# Fitting a nanobody to a bacterial DNA-binding protein

A phenylalanine sits in a short loop at one end of the site, beside strands that mix hydrophobic and polar side chains. The target is a DNA-binding protein from the bacterial candidate phyla, possibly just one domain of it, and the binder is a nanobody.

Target: MKPPRHAVRSLAPRILVAAALMVLSGCQGATPIKTLLDNPGQFDGKTVRIAGNVTSSVGVFGTGAYQVDDGTGTLIVVSKEGGAPREGAQVAVKGVFRAAFTFKTETAAVLLESERTTR

Starting binder: EVQLQASGGGLVQAGGSLRLSCAASGSTSNILSRAWYRQSPGKERELVAKSEGRVIEYADSVKGRFTISNDAAKNTVDLQMNSLKPEDTAVYYCNAKVLVFEGGIVTLTSVWGQGTQVTVSS

The predicted pose of the binder on its target:
């Protein structure tokens, strides 16, 4: 396999964390962000669930975007109605995965949010 | 508005070390990633190291020799470069990807710092 998308490869240091997260993921039904990003064609246009920590956010009155870090990768989530949760929040998000979403001049993979639970 | 200022470049002998620093001014809550790129004469700009949330990525050519780190107190992203080789000679640029609220919509944009020259003599 090519290494995991970035410097943190496969499950090495996160094997112990993955055992704990595997229990949590089984309870929440979340797909690891790395799985989505390593398989963009497979998941493009599909409804998926992710869970993790909000590491960046921006938004006003309804419209917002934020970054979720689940330890395997990061993914931008776009929200049209719920604004953006604060940096540091734990979230579970359901939405449609778009492998190549264009923001004016930049393209990125995103999740188009339909549901969010904040803890 | 995020602005980036890179520093720490210079001339060093092969086998030596340098530490680059990239200071961000402005709000950091909208920064998605911070990265170091480099460009050698006649070549395209290439990613050296990127920090995005807890995820860190390195170019294969620098793994084990370079370390990227964030210093939240100084609002910097640093690149510690050890065991430098003549092939590491380049202009180094820091980069941030940021979310911006503009005209009622969210956009994604890149911000680049000025380059800092690293020269490794044999």
């Amino acid at each position: 396999m090519k290494p995991p998308r970035h410097a943190v490869r496969s499950l090495a240091p996160r094997i112990l964390v993955a055992a704990a997260l595997m229990v949590l993921s089984g309870c929440q039904g979340a797909t690891p962000i790395k799985t989505l990003l390593d398989n963009p064609g497979q998941f493009d246009g599909k409804t998926v669930r992710i869970a993790g920590n909000v590491t960046s956010s921006v938004g006003v009155f309804g419209t917002g975007a934020y970054q979720v870090d689940d330890g395997t990768g990061t993914l931008i989530v776009v929200s049209k109605e719920g604004g953006a949760p604060r940096e540091g929040a734990q979230v579970a998000v359901k939405g449609v995965f778009r492998a190549a979403f264009t923001f004016k001049t930049e393209t990125a993979a995103v999740l188009l949010e339909s549901e969010r639970t904040t803890r | 508005e995020v602005q980036l200022q890179a520093s720490g470049g210079g001339l060093v002998q092969a086998g030596g070390s340098l530490r680059l620093s990239c200071a961000a001014s402005g709000s950091t809550s909208n920064i998605l990633s911070r990265a170091w790129y480099r460009q050698s004469p006649g070549k395209e700009r290439e990613l050296v190291a990127k920090s995005e949330g807890r995820v860190i990525e390195y170019a294969d050519s620098v793994k084990g020799r370079f370390t990227i780190s964030n210093d939240a107190a100084k609002n910097t992203v640093d690149l510690q470069m050890n065991s430098l080789k003549p092939e590491d000679t380049a202009v180094y640029y820091c980069n941030a990807k940021v979310l911006v609220f503009e005209g009622g919509i969210v956009t994604l944009t890149s911000v680049w710092g000025q380059g800092t020259q690293v020269t490794v003599s044999s």

Every structure and outcome here is computed; nothing is measured. Numbering runs sequentially along each chain, without an antibody scheme. Mutations are always in the binder, and each mutant is built on and compared with the baseline, the leading design at that point.

## 1. V55G and E57Y

In CDR2, V55 rests against target G73, while E57 makes no lasting contact. Should V55G with E57Y go into affinity maturation?

Result: Optional; predicted binding seems unaffected, and the baseline stays. G55 only grazes target D69, and Y57 finds no consistent partner. The valine's contact appears dispensable.

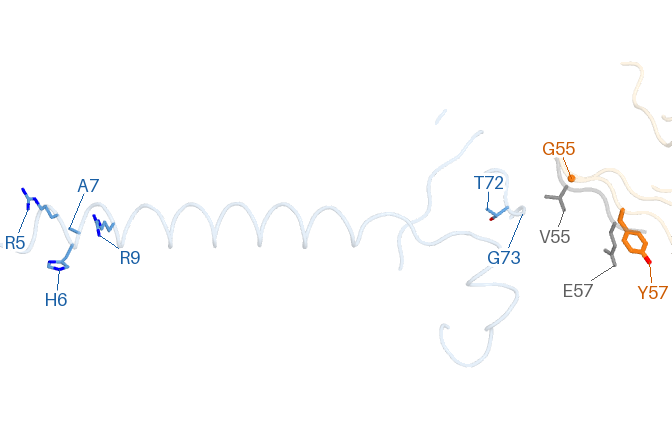
V55G and E57Y near target T72 and G73, with old side chains gray, new ones orange and target residues blue. Each close-up shows one of several predicted models, with close polar atoms joined by dashes; some don't hold up in repeat predictions, and the text doesn't count them.

## 2. V106R

V106, in CDR3, lies against target G64 and A65. Does V106R weaken or strengthen predicted binding?

Result: It weakens it greatly. The mutant cannot be placed reliably. Glycine and alanine offer a flat, uncharged surface, which probably cannot accommodate a long, charged arginine.

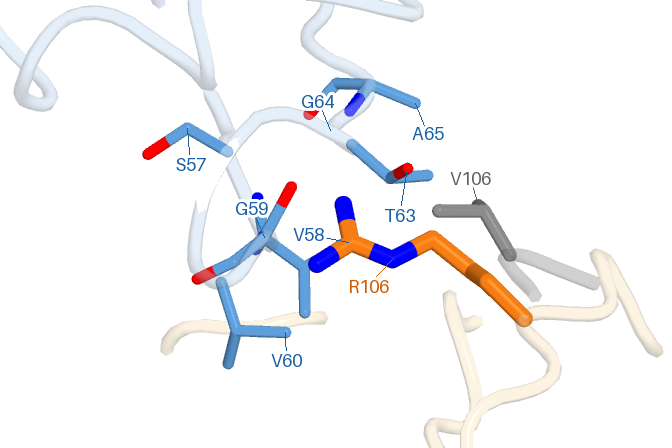
V106R overlaid on the baseline pose, near target V58, G64 and A65.

## 3. L32Y and R54E

L32, in CDR1, touches target Q67 and I76, with a backbone hydrogen bond to Q67. R54, in CDR2, lies against target D69, forming a salt bridge and a backbone hydrogen bond. Can L32Y with R54E out-bind the baseline?

Result: No, it is predicted to fall far short. No dependable pose emerges. Glutamate may repel the aspartate, or tyrosine may crowd its neighbours; either could be responsible.

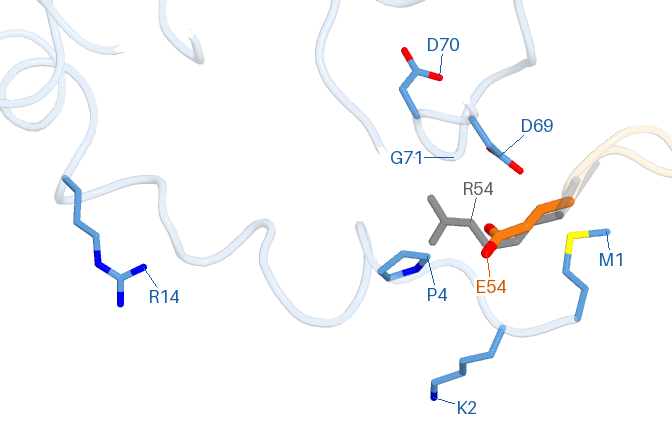
R54E near target D69, D70 and G71.

## 4. F101R and L108Y

In CDR3, F101 contacts target V60 and T63, and L108 contacts target I76, F103 and E106. Does F101R with L108Y bind more tightly?

Result: No; predicted binding is much weaker. The pose becomes uncertain. Bringing charge and a bulky phenol onto largely nonpolar surfaces is plausibly costly, though the two effects cannot be separated.

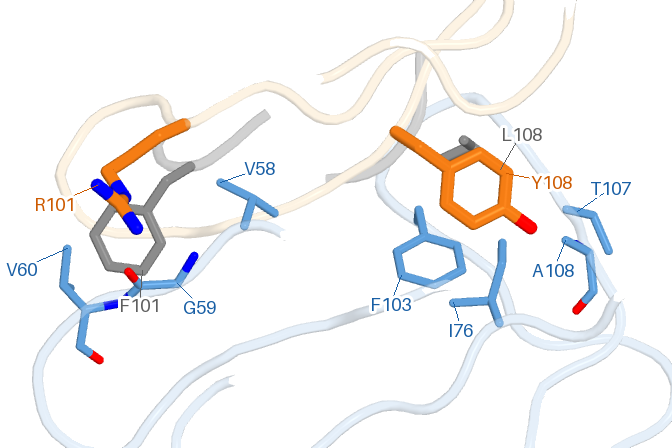
F101R and L108Y overlaid on the baseline pose, near target V60, I76 and F103.

## 5. I31Y

I31, in CDR1, makes a backbone hydrogen bond with target S56. Is binding diminished by I31Y?

Result: No, it is predicted to be undiminished, and the baseline stays. Y31 keeps the bond, suggesting that the side chain matters little. Elsewhere, binder T107 reaches target K104, while L108 loses target I76 and S110 loses its hydrogen bond to target E106.

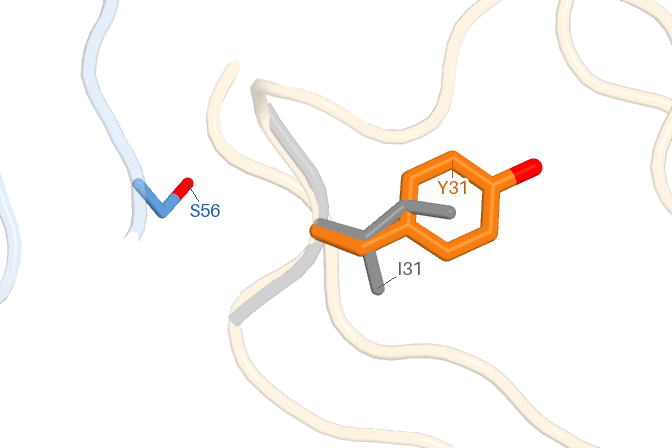
I31Y beside target S56.

## 6. K50P and L108F

K50, in CDR2, has no persistent target contact, while L108 touches target I76, F103 and E106. How does K50P with L108F fare?

Result: It fares worse in the prediction. The binder adopts a different pose, with F108 against target S56, V58, A65, Y66 and I76 and a backbone hydrogen bond to Q67. P50 remains unengaged. The ring may not fit the leucine's place, or proline may distort the binder.

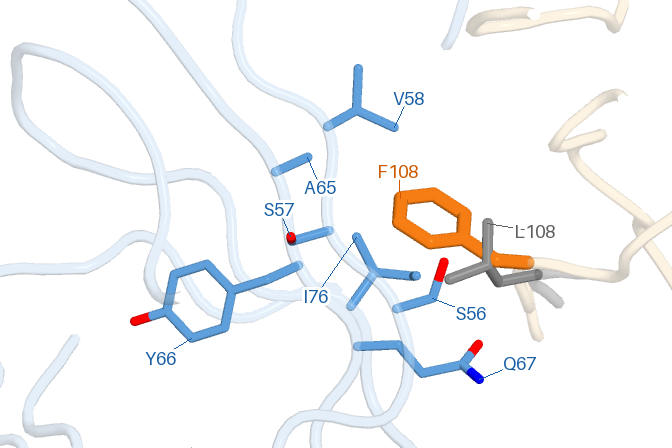
L108F near target V58, Y66 and I76, with the baseline binder overlaid on the mutant's pose.

## 7. G53Y and G104L

G53, in CDR2, skims target T55, Q67, D69 and T74; G104, in CDR3, brushes target T63. Should G53Y with G104L go forward?

Result: No; the pair is predicted to undermine binding. Y53 presses against target T55 and D69, while L104 only grazes target V60 and T63. CDR3 gains some contacts and loses others, and R54 loses its backbone bond to target D69. The tyrosine may displace CDR2, though it is not tested alone.

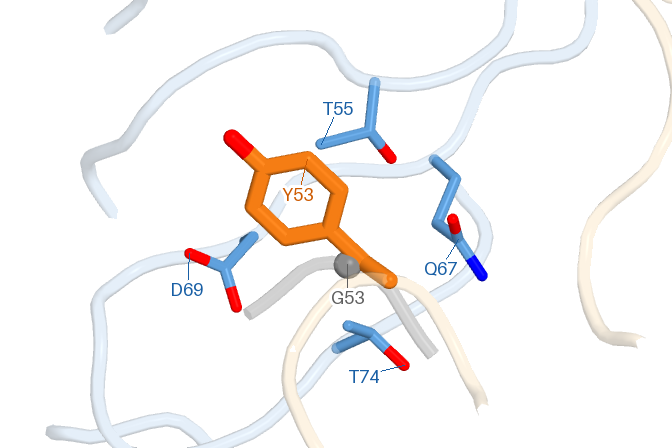
G53Y among target T55, Q67, D69 and T74.

## 8. L99I

L99, in CDR3, sits against target V58 and A65. Does L99I weaken or strengthen predicted binding?

Result: Neither; it holds steady, and the baseline stays. Isoleucine covers the same nonpolar pair, presumably because its size is similar. Binder K97 and S110 lose their polar links to target E106, and V106 leaves target G64, at no evident net cost.

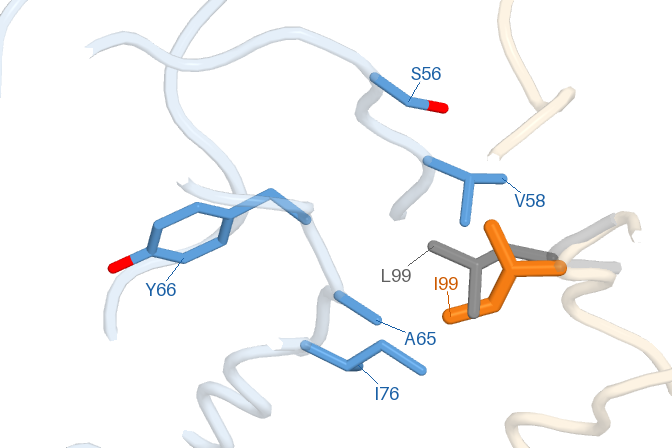
L99I near target V58, A65 and I76.

## 9. L32Q

L32 touches target Q67 and I76, with a backbone bond to Q67. Can L32Q out-bind the baseline?

Result: No, the prediction is a tie, and leucine stays. Q32 keeps the backbone bond and the I76 contact. Binder S29 and N30 gain backbone bonds to target S56, and L99 reaches target I76, but E52 loses its hydrogen bond to target Q67. This partly polar spot seems to accept either chemistry.

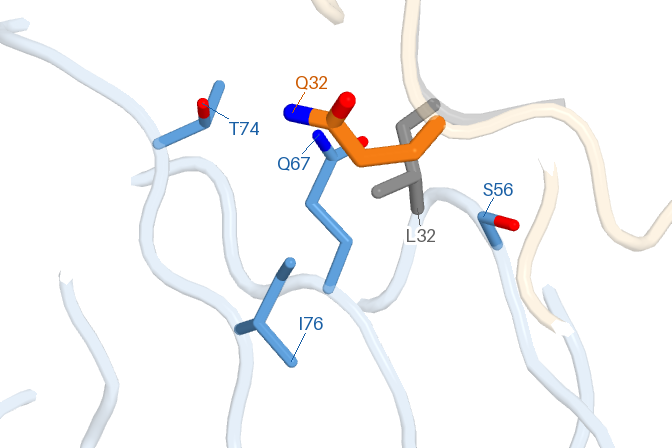
L32Q near target Q67 and I76.

## 10. V55I and G104W

V55 contacts target G73, and G104 lightly touches target T63. Does V55I with G104W bind more tightly?

Result: Yes, it is predicted to, and it becomes the baseline. I55 spans target T72 and G73, while W104 meets the target's loop phenylalanine, F61. Binder S29, L99 and F101 also gain contacts, though V106 leaves target G64. Extra nonpolar burial at both ends of the site probably helps, but neither mutation can claim the credit alone.

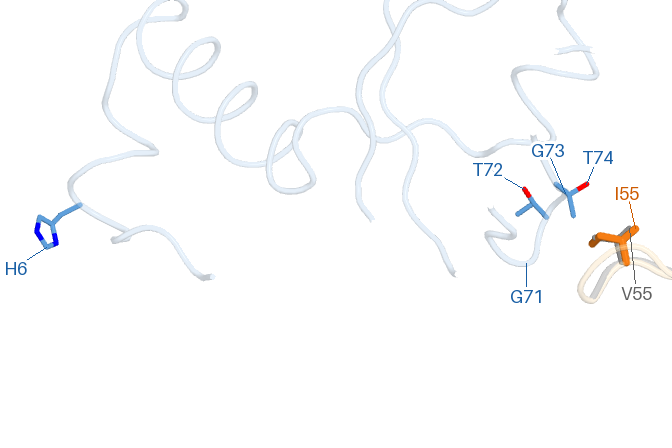
V55I beside target T72 and G73.

## 11. L32I and V106L

L32 still meets target Q67 and I76, while V106 now touches target A65 and F103. Is binding diminished by L32I with V106L?

Result: No; predicted binding is enhanced, and both mutations join the baseline. Each new residue keeps its predecessor's partners, so the contacts do not explain the gain. A snugger hydrophobic fit at either position is possible.

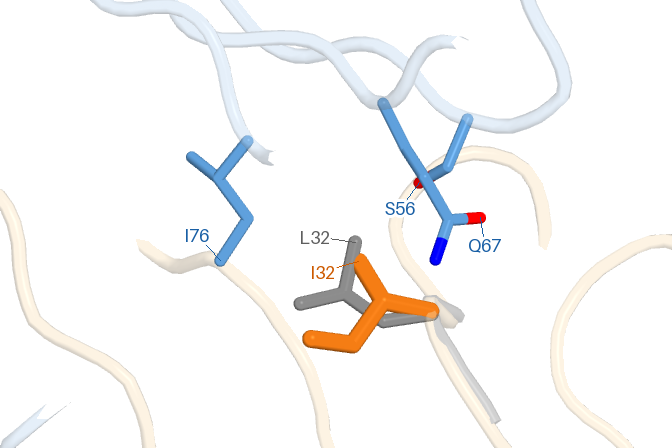
L32I near target Q67 and I76, with the previous baseline overlaid on the mutant's pose.

## 12. L99F

L99 now lies against target A65 and I76. How does L99F compare with the baseline?

Result: It is predicted to fare worse. F99 adds target V58 and Y66, and W104 reaches target V60. However, K97 loses its salt bridge to target E106, and F101 leaves target G64. Since L99I loses that bridge harmlessly, the likelier problem is a ring too bulky for the space.

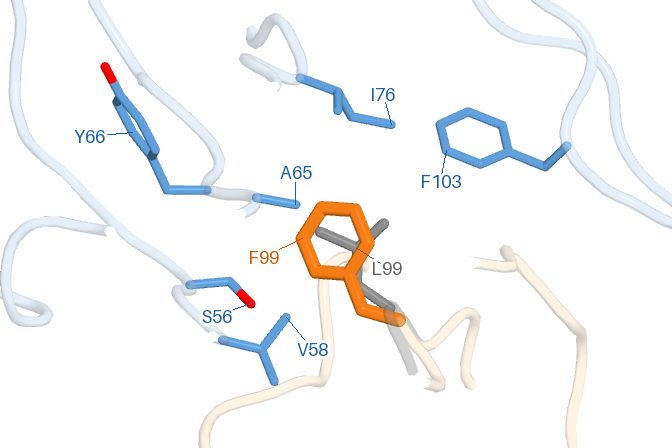
L99F among target V58, A65, Y66 and I76.

## 13. G53R and L108N

G53 passes close to target T55, Q67, D69 and T74, and L108 rests against target F103 and E106. Should G53R with L108N enter affinity maturation?

Result: No; the pair is predicted to undermine binding severely. No trustworthy pose is found. Arginine may lack room despite the nearby aspartate, and asparagine is probably a poor partner for the target's phenylalanine.

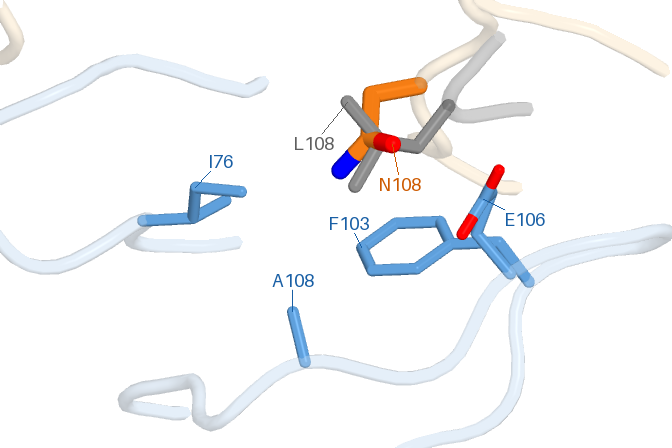
L108N overlaid on the baseline pose, near target I76, F103 and E106.

## 14. N30Y

N30, in CDR1, now has a backbone hydrogen bond with target S56. Does N30Y weaken or strengthen predicted binding?

Result: It weakens it sharply. Y30 touches target V58, but the hydrogen bond disappears. Asparagine may support a loop shape that tyrosine cannot, although the contacts alone hardly explain so large a drop.

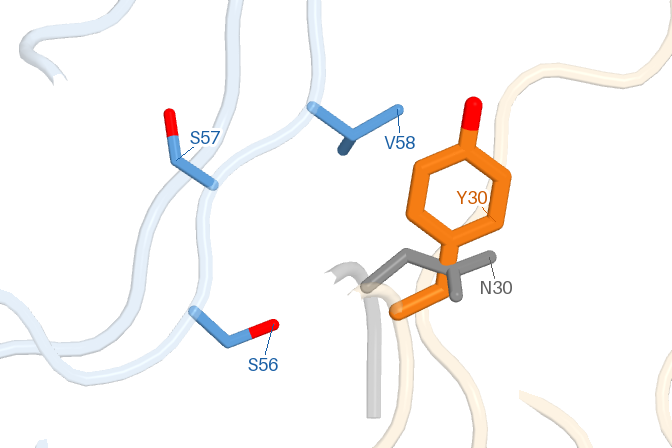
N30Y beside target S56, S57 and V58.

## 15. G53L and K97T

G53 skims target T55, Q67, D69 and T74, while K97, in CDR3, forms a salt bridge with target E106. Can G53L with K97T out-bind the baseline?

Result: No, it falls far short in the prediction. The complex has no convincing arrangement. Every mutant that enlarges position 53 does worse, which suggests crowding, but each carries another mutation, and losing the lysine may also matter.

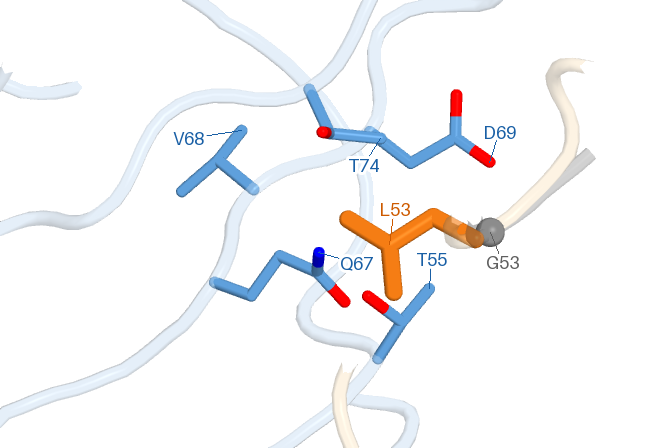
G53L overlaid on the baseline pose, near target T55, Q67, D69 and T74.

## 16. R54S

R54 lies against target D69, with both a salt bridge and a backbone hydrogen bond. Does R54S bind more tightly?

Result: Yes, predicted binding is tighter, and the mutation is kept. S54 preserves the backbone bond and replaces the salt bridge with a hydrogen bond to D69. A short hydroxyl side chain may satisfy the aspartate without the cost of immobilizing a flexible arginine.

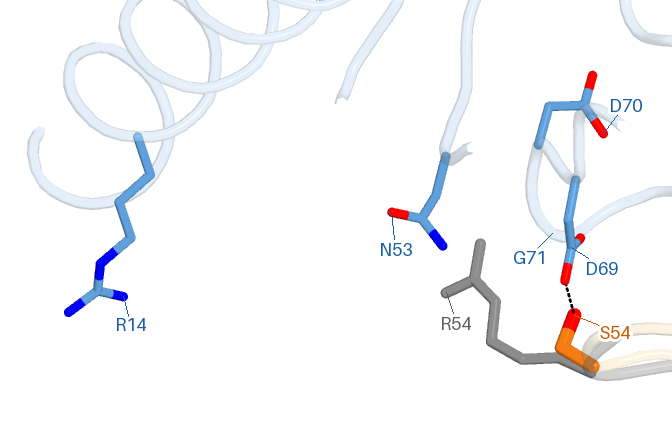
R54S near target D69, D70 and G71.

## What this target wants

The best design carries L32I, R54S, V55I, G104W and V106L, and is predicted to bind far better than the start, with a confidently modelled interface.

Final binder: EVQLQASGGGLVQAGGSLRLSCAASGSTSNIISRAWYRQSPGKERELVAKSEGSIIEYADSVKGRFTISNDAAKNTVDLQMNSLKPEDTAVYYCNAKVLVFEGWILTLTSVWGQGTQVTVSS

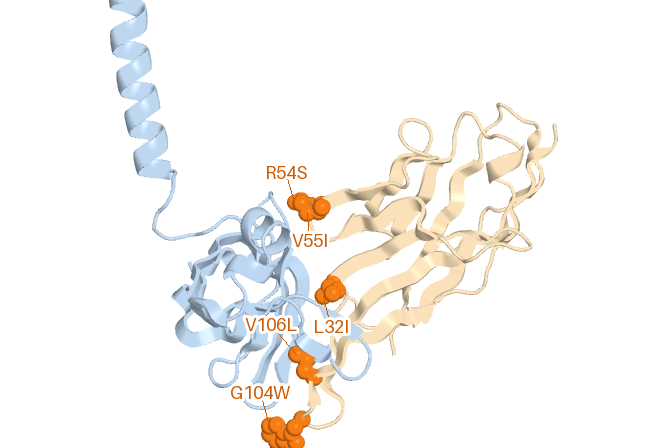
The final complex, with the target pale blue, the binder pale orange and side chains that differ from the start as orange spheres.

The predictions favor a largely hydrophobic CDR3. Leucine at 99 covers target V58, A65 and I76, and F101 lies along target V58 to V60, T63 and G64. W104 meets target F61, while L106 and L108 flank target F103. Binder K97 and E102 add salt bridges to target E106 and K104, respectively.

In CDR1, they favor backbone hydrogen bonds to target S56, S57 and Q67, with asparagine retained at 30 and a medium-sized side chain at 32; position 31 tolerates tyrosine. In CDR2, they favor serine at 54 facing target D69, with E52 bonding to target T74 and I55 against target T72 and G73.

The clearest things to avoid are arginine at binder position 106, phenylalanine at 99 and tyrosine at 30. Paired mutations also caution, less decisively, against enlarging G53, replacing L108, or putting arginine at 101 or glutamate at 54. Touching more of this target does not by itself improve predicted binding; the side chain also has to fit.